A tyrosine sits beside a tryptophan on a loop of phage protein GP46, offering a binder an aromatic surface to lean against. GP46 is the target here, and the binder is a 69-residue miniprotein with three helices. All the structures, and all the effects on binding, are computed rather than measured.

Target sequence: MDALLNPATGDYLLNQSAQGIENEVYVRLVTPLGSYWAEPALGSRLHELRRQKDLPRIAVLAKQYAEQALQPILDANRARRINVAASLARRGWLRLDIDGEDMSGRNLSLIHEVRLA

Starting binder: GIKLSYNQFILLMYLIMKFQGIEPSDNDEEIFKSIEKELEEFRRERPEEFEEAMELYYEYARETYERRQ

Predicted structure:
């Protein structure tokens, strides 16, 4: 359950489209885990991957870290599914392909790239 | 804990991201523009809720700066 968002307000529904969930996905991926003291479970460990030297492990960890960061969206039933694929699409860059489905059945899609070096 | 509307959550996270010096890659420009557009609409349509989140951000920024000293 996402303790920061208040589902009773309905604001998520007023501004929610597939784009709105994509915006939430993005901010959850780019915010370093632990950076907000009032909610230390918010964010992702993706920023830690710049220190990882084992390239095949980077993709495995990136998928895991992204899934962990996005689990609150699934736990709150704001999306039916979220799938993450990670790859090293080009030298020095991690690529995350995120796709899923909101509760209305509309598709959501985000490509996020993280600089490694 | 703190309970935020969706719009307040996005605003606070956007400001924290900026405070932390996180810069978008070229591929992130469109989603940044989408977020900024939503936040401009939020400020205009619900200024009281917007200011509540701004106060939380100011508290975050002050506390984070003091903790790093």
């Amino acid at each position: 359950m996402d303790a920061l968002l208040n589902p009773a307000t309905g604001d998520y529904l007023l501004n929610q489209s597939a784009q709105g969930i994509e915006n939430e996905v993005y901010v959850r991926l780019v915010t370093p885990l632990g950076s907000y003291w009032a909610e230390p479970a918010l964010g992702s460990r993706l920023h830690e991957l710049r220190r990882q030297k084992d390239l095949p492990r980077i993709a495995v960890l990136a998928k895991q870290y992204a899934e962990q960061a996005l689990q609150p969206i699934l736990d709150a039933n704001r999306a039916r599914r979220i799938n993450v694929a990670a790859s090293l699409a080009r030298r020095g860059w991690l690529r995350l392909d995120i796709d899923g489905e909101d509760m209305s059945g509309r598709n959501l899609s985000l490509i996020h790239e993280v600089r490694l070096a | 804990g703190i309970k935020l509307s969706y719009n307040q959550f996005i605003l606070l996270m956007y400001l924290i991201m900026k405070f932390q010096g996180i810069e978008p890659s070229d591929n992130d420009e469109e989603i940044f523009k989408s977020i900024e557009k939503e936040l401009e609409e939020f400020r205009r349509e619900r200024p009281e809720e917007f200011e509540e989140a701004m106060e939380l951000y100011y508290e975050y920024a002050r506390e984070t700066y003091e903790r790093r000293q």

Each variant is compared with the parent, the best design so far, which at first is the starting binder.

What happens on changing the binder's tyrosine 6 to asparagine? In helix 1, this tyrosine rests against the target's Tyr12 and Gly20 and hydrogen-bonds to the Gly20 backbone.

Predicted affinity falls, and the parent stays. The variant has no reliable placement on the target, so its contacts are unknown. Asparagine can form hydrogen bonds, but it probably lacks the reach and broad surface of the ring.

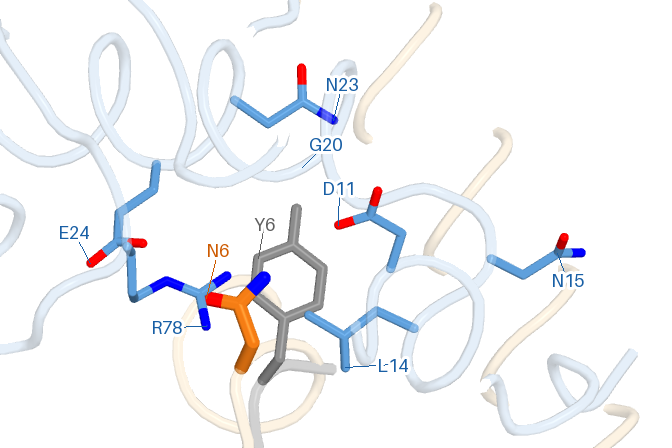
Tyrosine 6 to asparagine, with the old side chain gray, the new one orange and target residues, including Gly20, Glu24 and Arg78, blue. These views use one predicted model apiece and draw its polar contacts as dashes; a bond that most other predictions lack is treated as absent in the text.

In helix 3, the binder's Tyr60 lies against the target's loop tyrosine, Tyr36. What does tyrosine 60 to threonine do?

It brings a large fall in predicted affinity, with no dependable model of the complex. A short, branched threonine probably cannot span the distance to the target's ring, and it is also less suited to a helix.

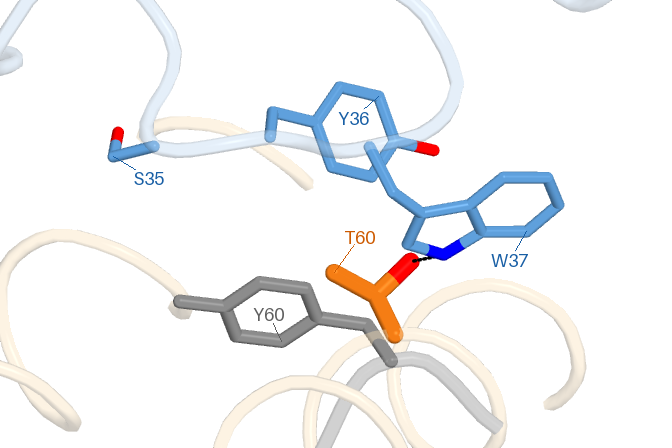
Tyrosine 60 to threonine, beside the target's Ser35, Tyr36 and Trp37.

The target's Tyr36 also meets Leu12 of binder helix 1. How does leucine 12 to valine fare?

Predicted affinity falls, and the binder's position becomes uncertain. Valine is still hydrophobic, but it is shorter and branches next to the backbone, so it may both pull away from the ring and weaken the helix.

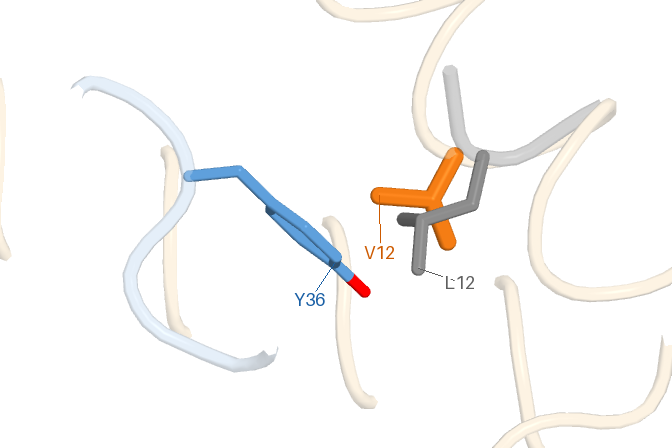
Leucine 12 to valine, next to the target's Tyr36.

Pro24, in the loop between binder helices 1 and 2, only grazes the target's Tyr26. What follows from proline 24 to phenylalanine?

Predicted affinity falls sharply, and no trustworthy arrangement emerges. Losing so light a contact hardly explains this. Proline may hold the loop in shape, or the bulky ring may find no room.

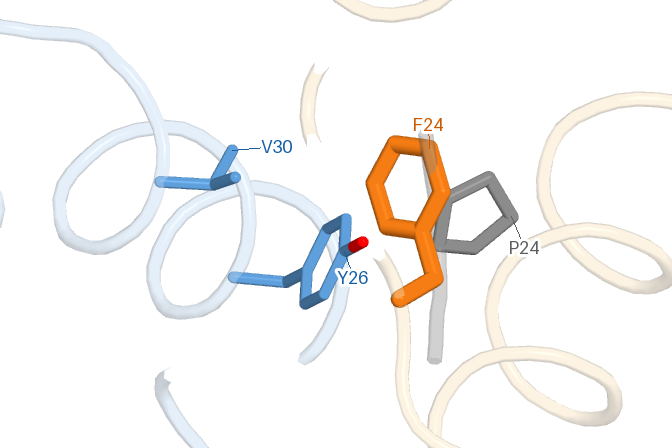
Proline 24 to phenylalanine, near the target's Tyr26 and Val30.

Next along that loop, Ser25 touches the target's Trp93. What is the effect of serine 25 to methionine?

The fall in predicted affinity is again large, and the complex is poorly defined. Although methionine often pairs well with aromatic rings, this position may need something small or polar to let the loop turn.

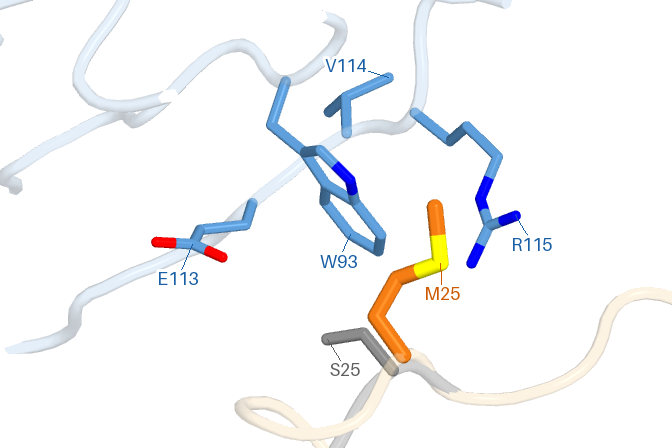
Serine 25 to methionine, with the target's Trp93, Glu113, Val114 and Arg115.

Back where the binder's Tyr60 meets the target's Tyr36, how does tyrosine 60 to glutamine compare with the parent?

Predicted affinity falls, though less steeply than with threonine, and the binder cannot be placed with confidence. Glutamine's greater length and better fit in a helix may soften the loss, but its amide seems a poor substitute for a ring.

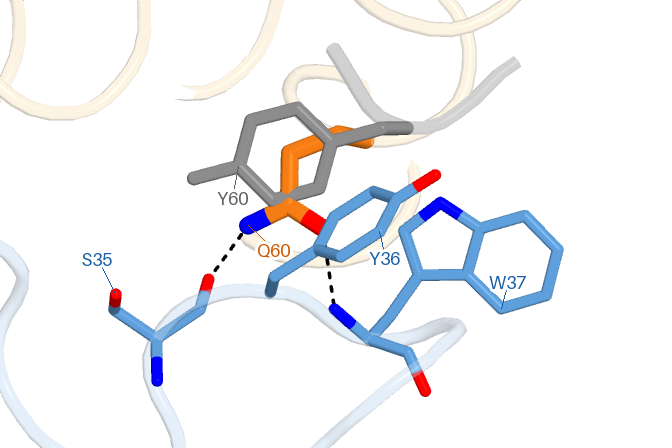
Tyrosine 60 to glutamine, beside the target's Ser35, Tyr36 and Trp37.

Phe9 in binder helix 1 sits among the target's Leu4, Leu5 and Leu42. What comes of phenylalanine 9 to leucine?

Predicted affinity rises, and this variant becomes the parent. Leu9 keeps only the contact with the target's Leu42. Elsewhere, the binder's Ile2 now meets the target's Ala38, and its Tyr6 lies against the target's Glu24 and Arg78. Packing is lost between the Leu4 residues of the two chains and between binder Asn27 and target Glu113, as is the hydrogen bond from binder Asp28 to target His112. The smaller hydrophobic side chain plausibly lets helix 1 settle into a better overall fit.

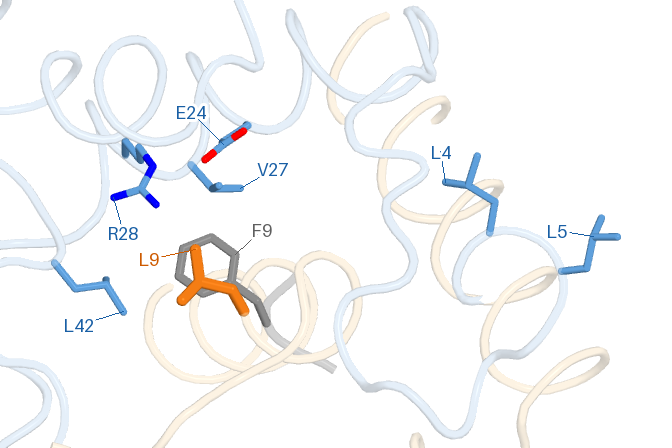
Phenylalanine 9 to leucine, among target residues including Leu4, Leu5 and Leu42.

With Leu9 carried forward, the binder's Tyr60 still rests on the target's Tyr36. What about tyrosine 60 to phenylalanine?

Predicted affinity holds about level, so the parent keeps its tyrosine. Phe60 makes the same contact. Taken with the threonine and glutamine variants, this suggests that the ring does the work and the hydroxyl is dispensable.

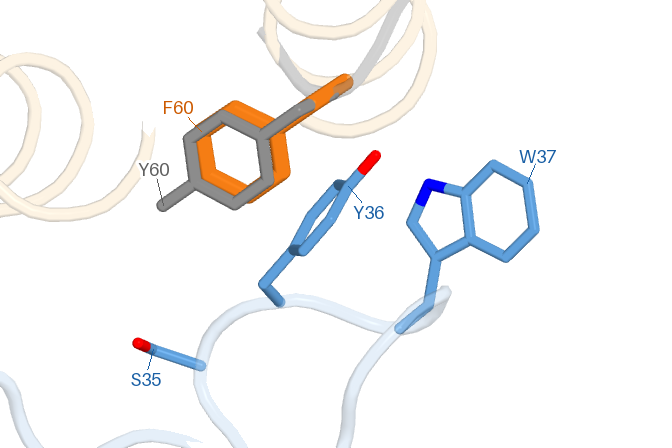
Tyrosine 60 to phenylalanine, beside the target's Ser35, Tyr36 and Trp37.

In this parent, Arg46, on the loop between helices 2 and 3, leans on the target's Tyr12. How does arginine 46 to isoleucine turn out?

Predicted affinity falls a long way, leaving no reliable picture of the interface. Arginine can lay its long, positively charged side chain along an aromatic ring, and isoleucine may lack the reach or polarity that this position needs.

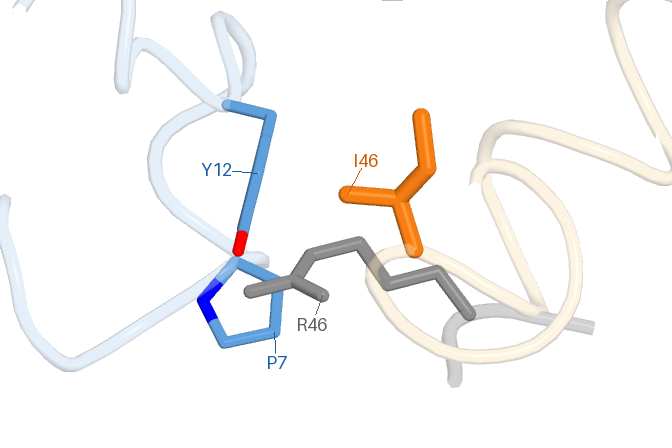
Arginine 46 to isoleucine, with the variant overlaid on the parent near the target's Pro7 and Tyr12.

Asn27, early in binder helix 2, hydrogen-bonds to the target's Glu113. What results from asparagine 27 to arginine?

There is little change in predicted affinity, and the edit is not kept. Arg27 forms a salt bridge with that glutamate, while the binder's Arg46 loses its contact with the target's Tyr12. The two may offset each other, or the salt bridge may be worth no more than the hydrogen bond it replaces.

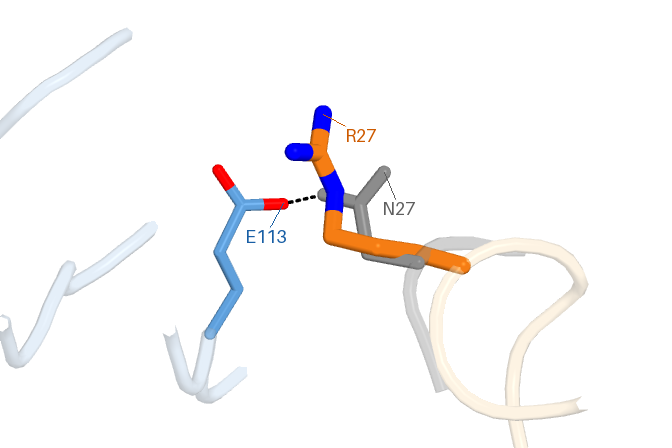
Asparagine 27 to arginine, next to the target's Glu113.

Farther along helix 2, the binder's Ile35 presses against the target's Asn23 and Tyr26. Where does isoleucine 35 to threonine lead?

It leads to a steep fall in predicted affinity. The binder sits differently on the target, and Thr35 finds no consistent partner there. Threonine keeps the branching but is smaller and polar, so hydrophobic bulk here probably helps to seat the helix.

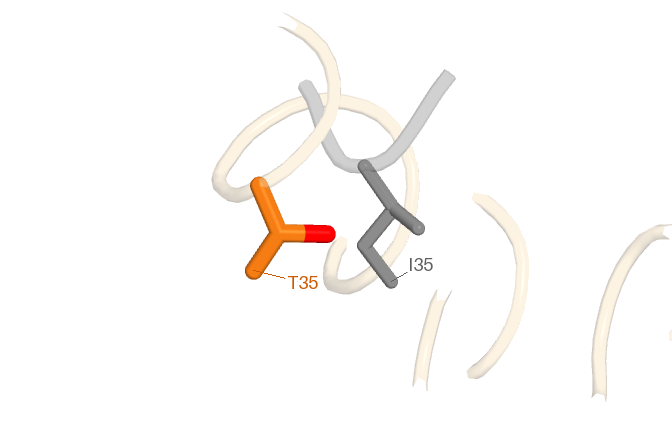
Isoleucine 35 to threonine, with the parent overlaid on the variant and no target residue drawn.

Ile16 of binder helix 1 is another neighbor of the target's Tyr36. What happens with isoleucine 16 to leucine?

Predicted affinity falls heavily, and the modelled placement is unreliable. These side chains have the same size and similar hydrophobicity, which points to shape: isoleucine's branch near the backbone may fit against the target's loop in a way that leucine's cannot.

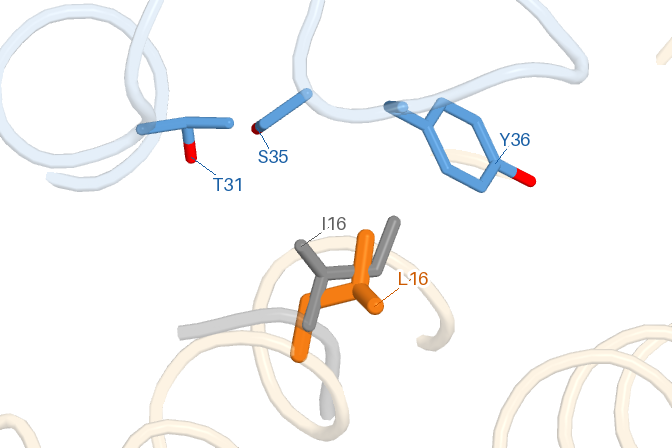
Isoleucine 16 to leucine, near the target's Thr31, Ser35 and Tyr36.

On the loop after helix 1, the binder's Ile22 touches the target's Pro32. How does isoleucine 22 to lysine fare?

A large fall in predicted affinity follows, without a well-defined complex. The proline ring offers a nonpolar surface, and lysine probably covers it poorly while bringing a charge that prefers water.

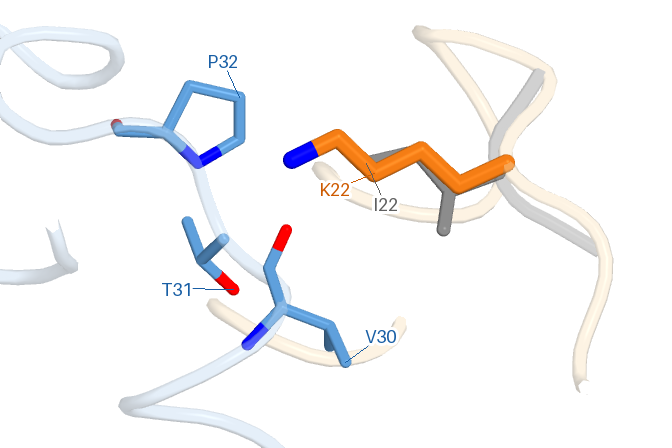
Isoleucine 22 to lysine, overlaid on the parent beside the target's Val30, Thr31 and Pro32.

Glu38 in binder helix 2 hydrogen-bonds to the target's Asn23. What does glutamate 38 to valine do?

Predicted affinity falls sharply, and where the binder sits is unclear. Valine's side chain cannot form the hydrogen bond, which is a likely cause, though its weaker preference for helices may contribute.

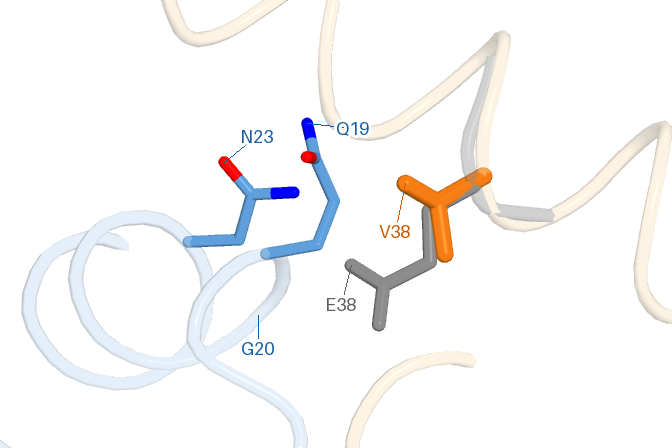
Glutamate 38 to valine, overlaid on the parent near the target's Gln19, Gly20 and Asn23.

Returning to the binder's Ile35, which lies against the target's Asn23 and Tyr26, what comes of isoleucine 35 to tyrosine?

Predicted affinity falls far below the parent's, with no dependable contacts to inspect. The ring may be too large for the space. Since the smaller threonine also does badly, the position appears to favor a medium-sized, fully nonpolar side chain.

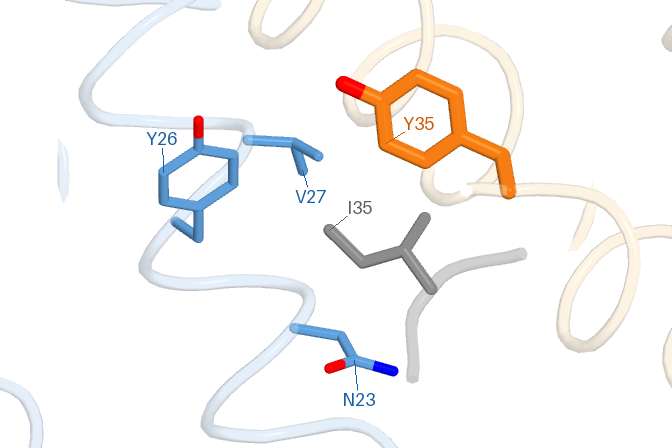
Isoleucine 35 to tyrosine, overlaid on the parent by the target's Asn23, Tyr26 and Val27.

And at the binder's Glu38, the hydrogen-bond partner of the target's Asn23, what is the effect of glutamate 38 to serine?

Here too the fall in predicted affinity is large and the arrangement uncertain. Serine can form hydrogen bonds but is probably too short to make this one. Like valine, it also supports a helix less well than glutamate, so polarity alone seems insufficient.

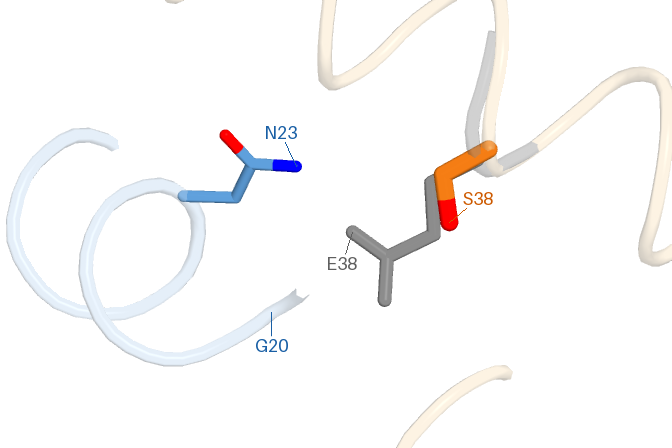
Glutamate 38 to serine, overlaid on the parent near the target's Gly20 and Asn23.

Phe32 in binder helix 2 rests against the target's Tyr26. How does phenylalanine 32 to leucine turn out?

Predicted affinity rises greatly, and the edit is kept. Leu32 touches the same tyrosine, so the contacts alone do not explain the gain. A smaller side chain may fit more comfortably between the target's ring and the rest of the binder.

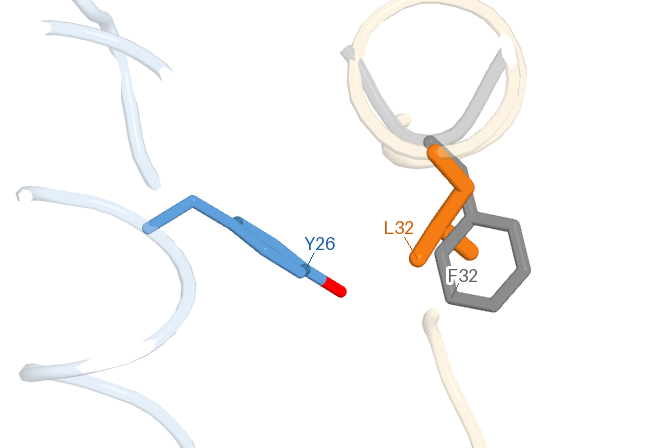
Phenylalanine 32 to leucine, next to the target's Tyr26.

This last variant is the best overall, combining phenylalanine 9 to leucine with phenylalanine 32 to leucine. Its predicted affinity is far above that of the starting binder, and its interface is modelled with confidence.

Final binder: GIKLSYNQLILLMYLIMKFQGIEPSDNDEEILKSIEKELEEFRRERPEEFEEAMELYYEYARETYERRQ

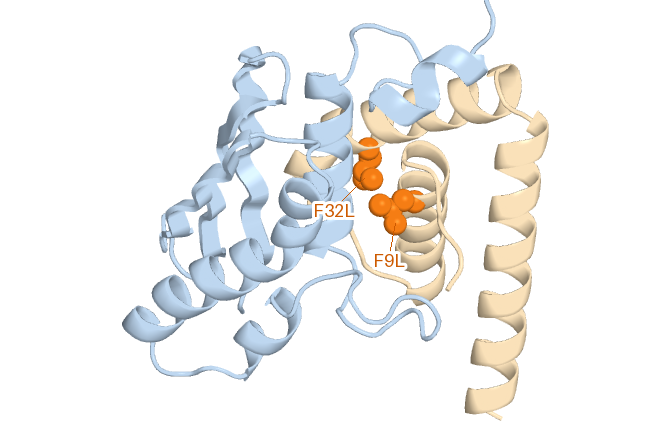
The whole final complex, with the target pale blue, the binder pale orange and the binder's Leu9 and Leu32 side chains as orange spheres.

Against GP46, the predictions favor closely fitted nonpolar side chains around the target's Tyr36 and Tyr26. The first is best met by the binder's Leu12, Ile16 and an aromatic ring at position 60, either tyrosine or phenylalanine. The second is best met by the binder's Leu32 and Ile35. Leucine is also preferred to phenylalanine at binder position 9, facing the target's Leu42, and isoleucine suits position 22, facing the target's Pro32.

Around these patches, the predictions favor side chains long enough to reach their partners: binder Tyr6 to the target's Gly20 backbone, binder Glu38 to target Asn23, and binder Arg46 to target Tyr12. A salt bridge to the target's Glu113 offers no clear advantage over a hydrogen bond. The predictions argue against shortening those reaching side chains, dropping the ring at binder position 60, altering the branching at 12 or 16, putting polar groups at 22 or 35, and loading the loop at 24 and 25 with large hydrophobic residues.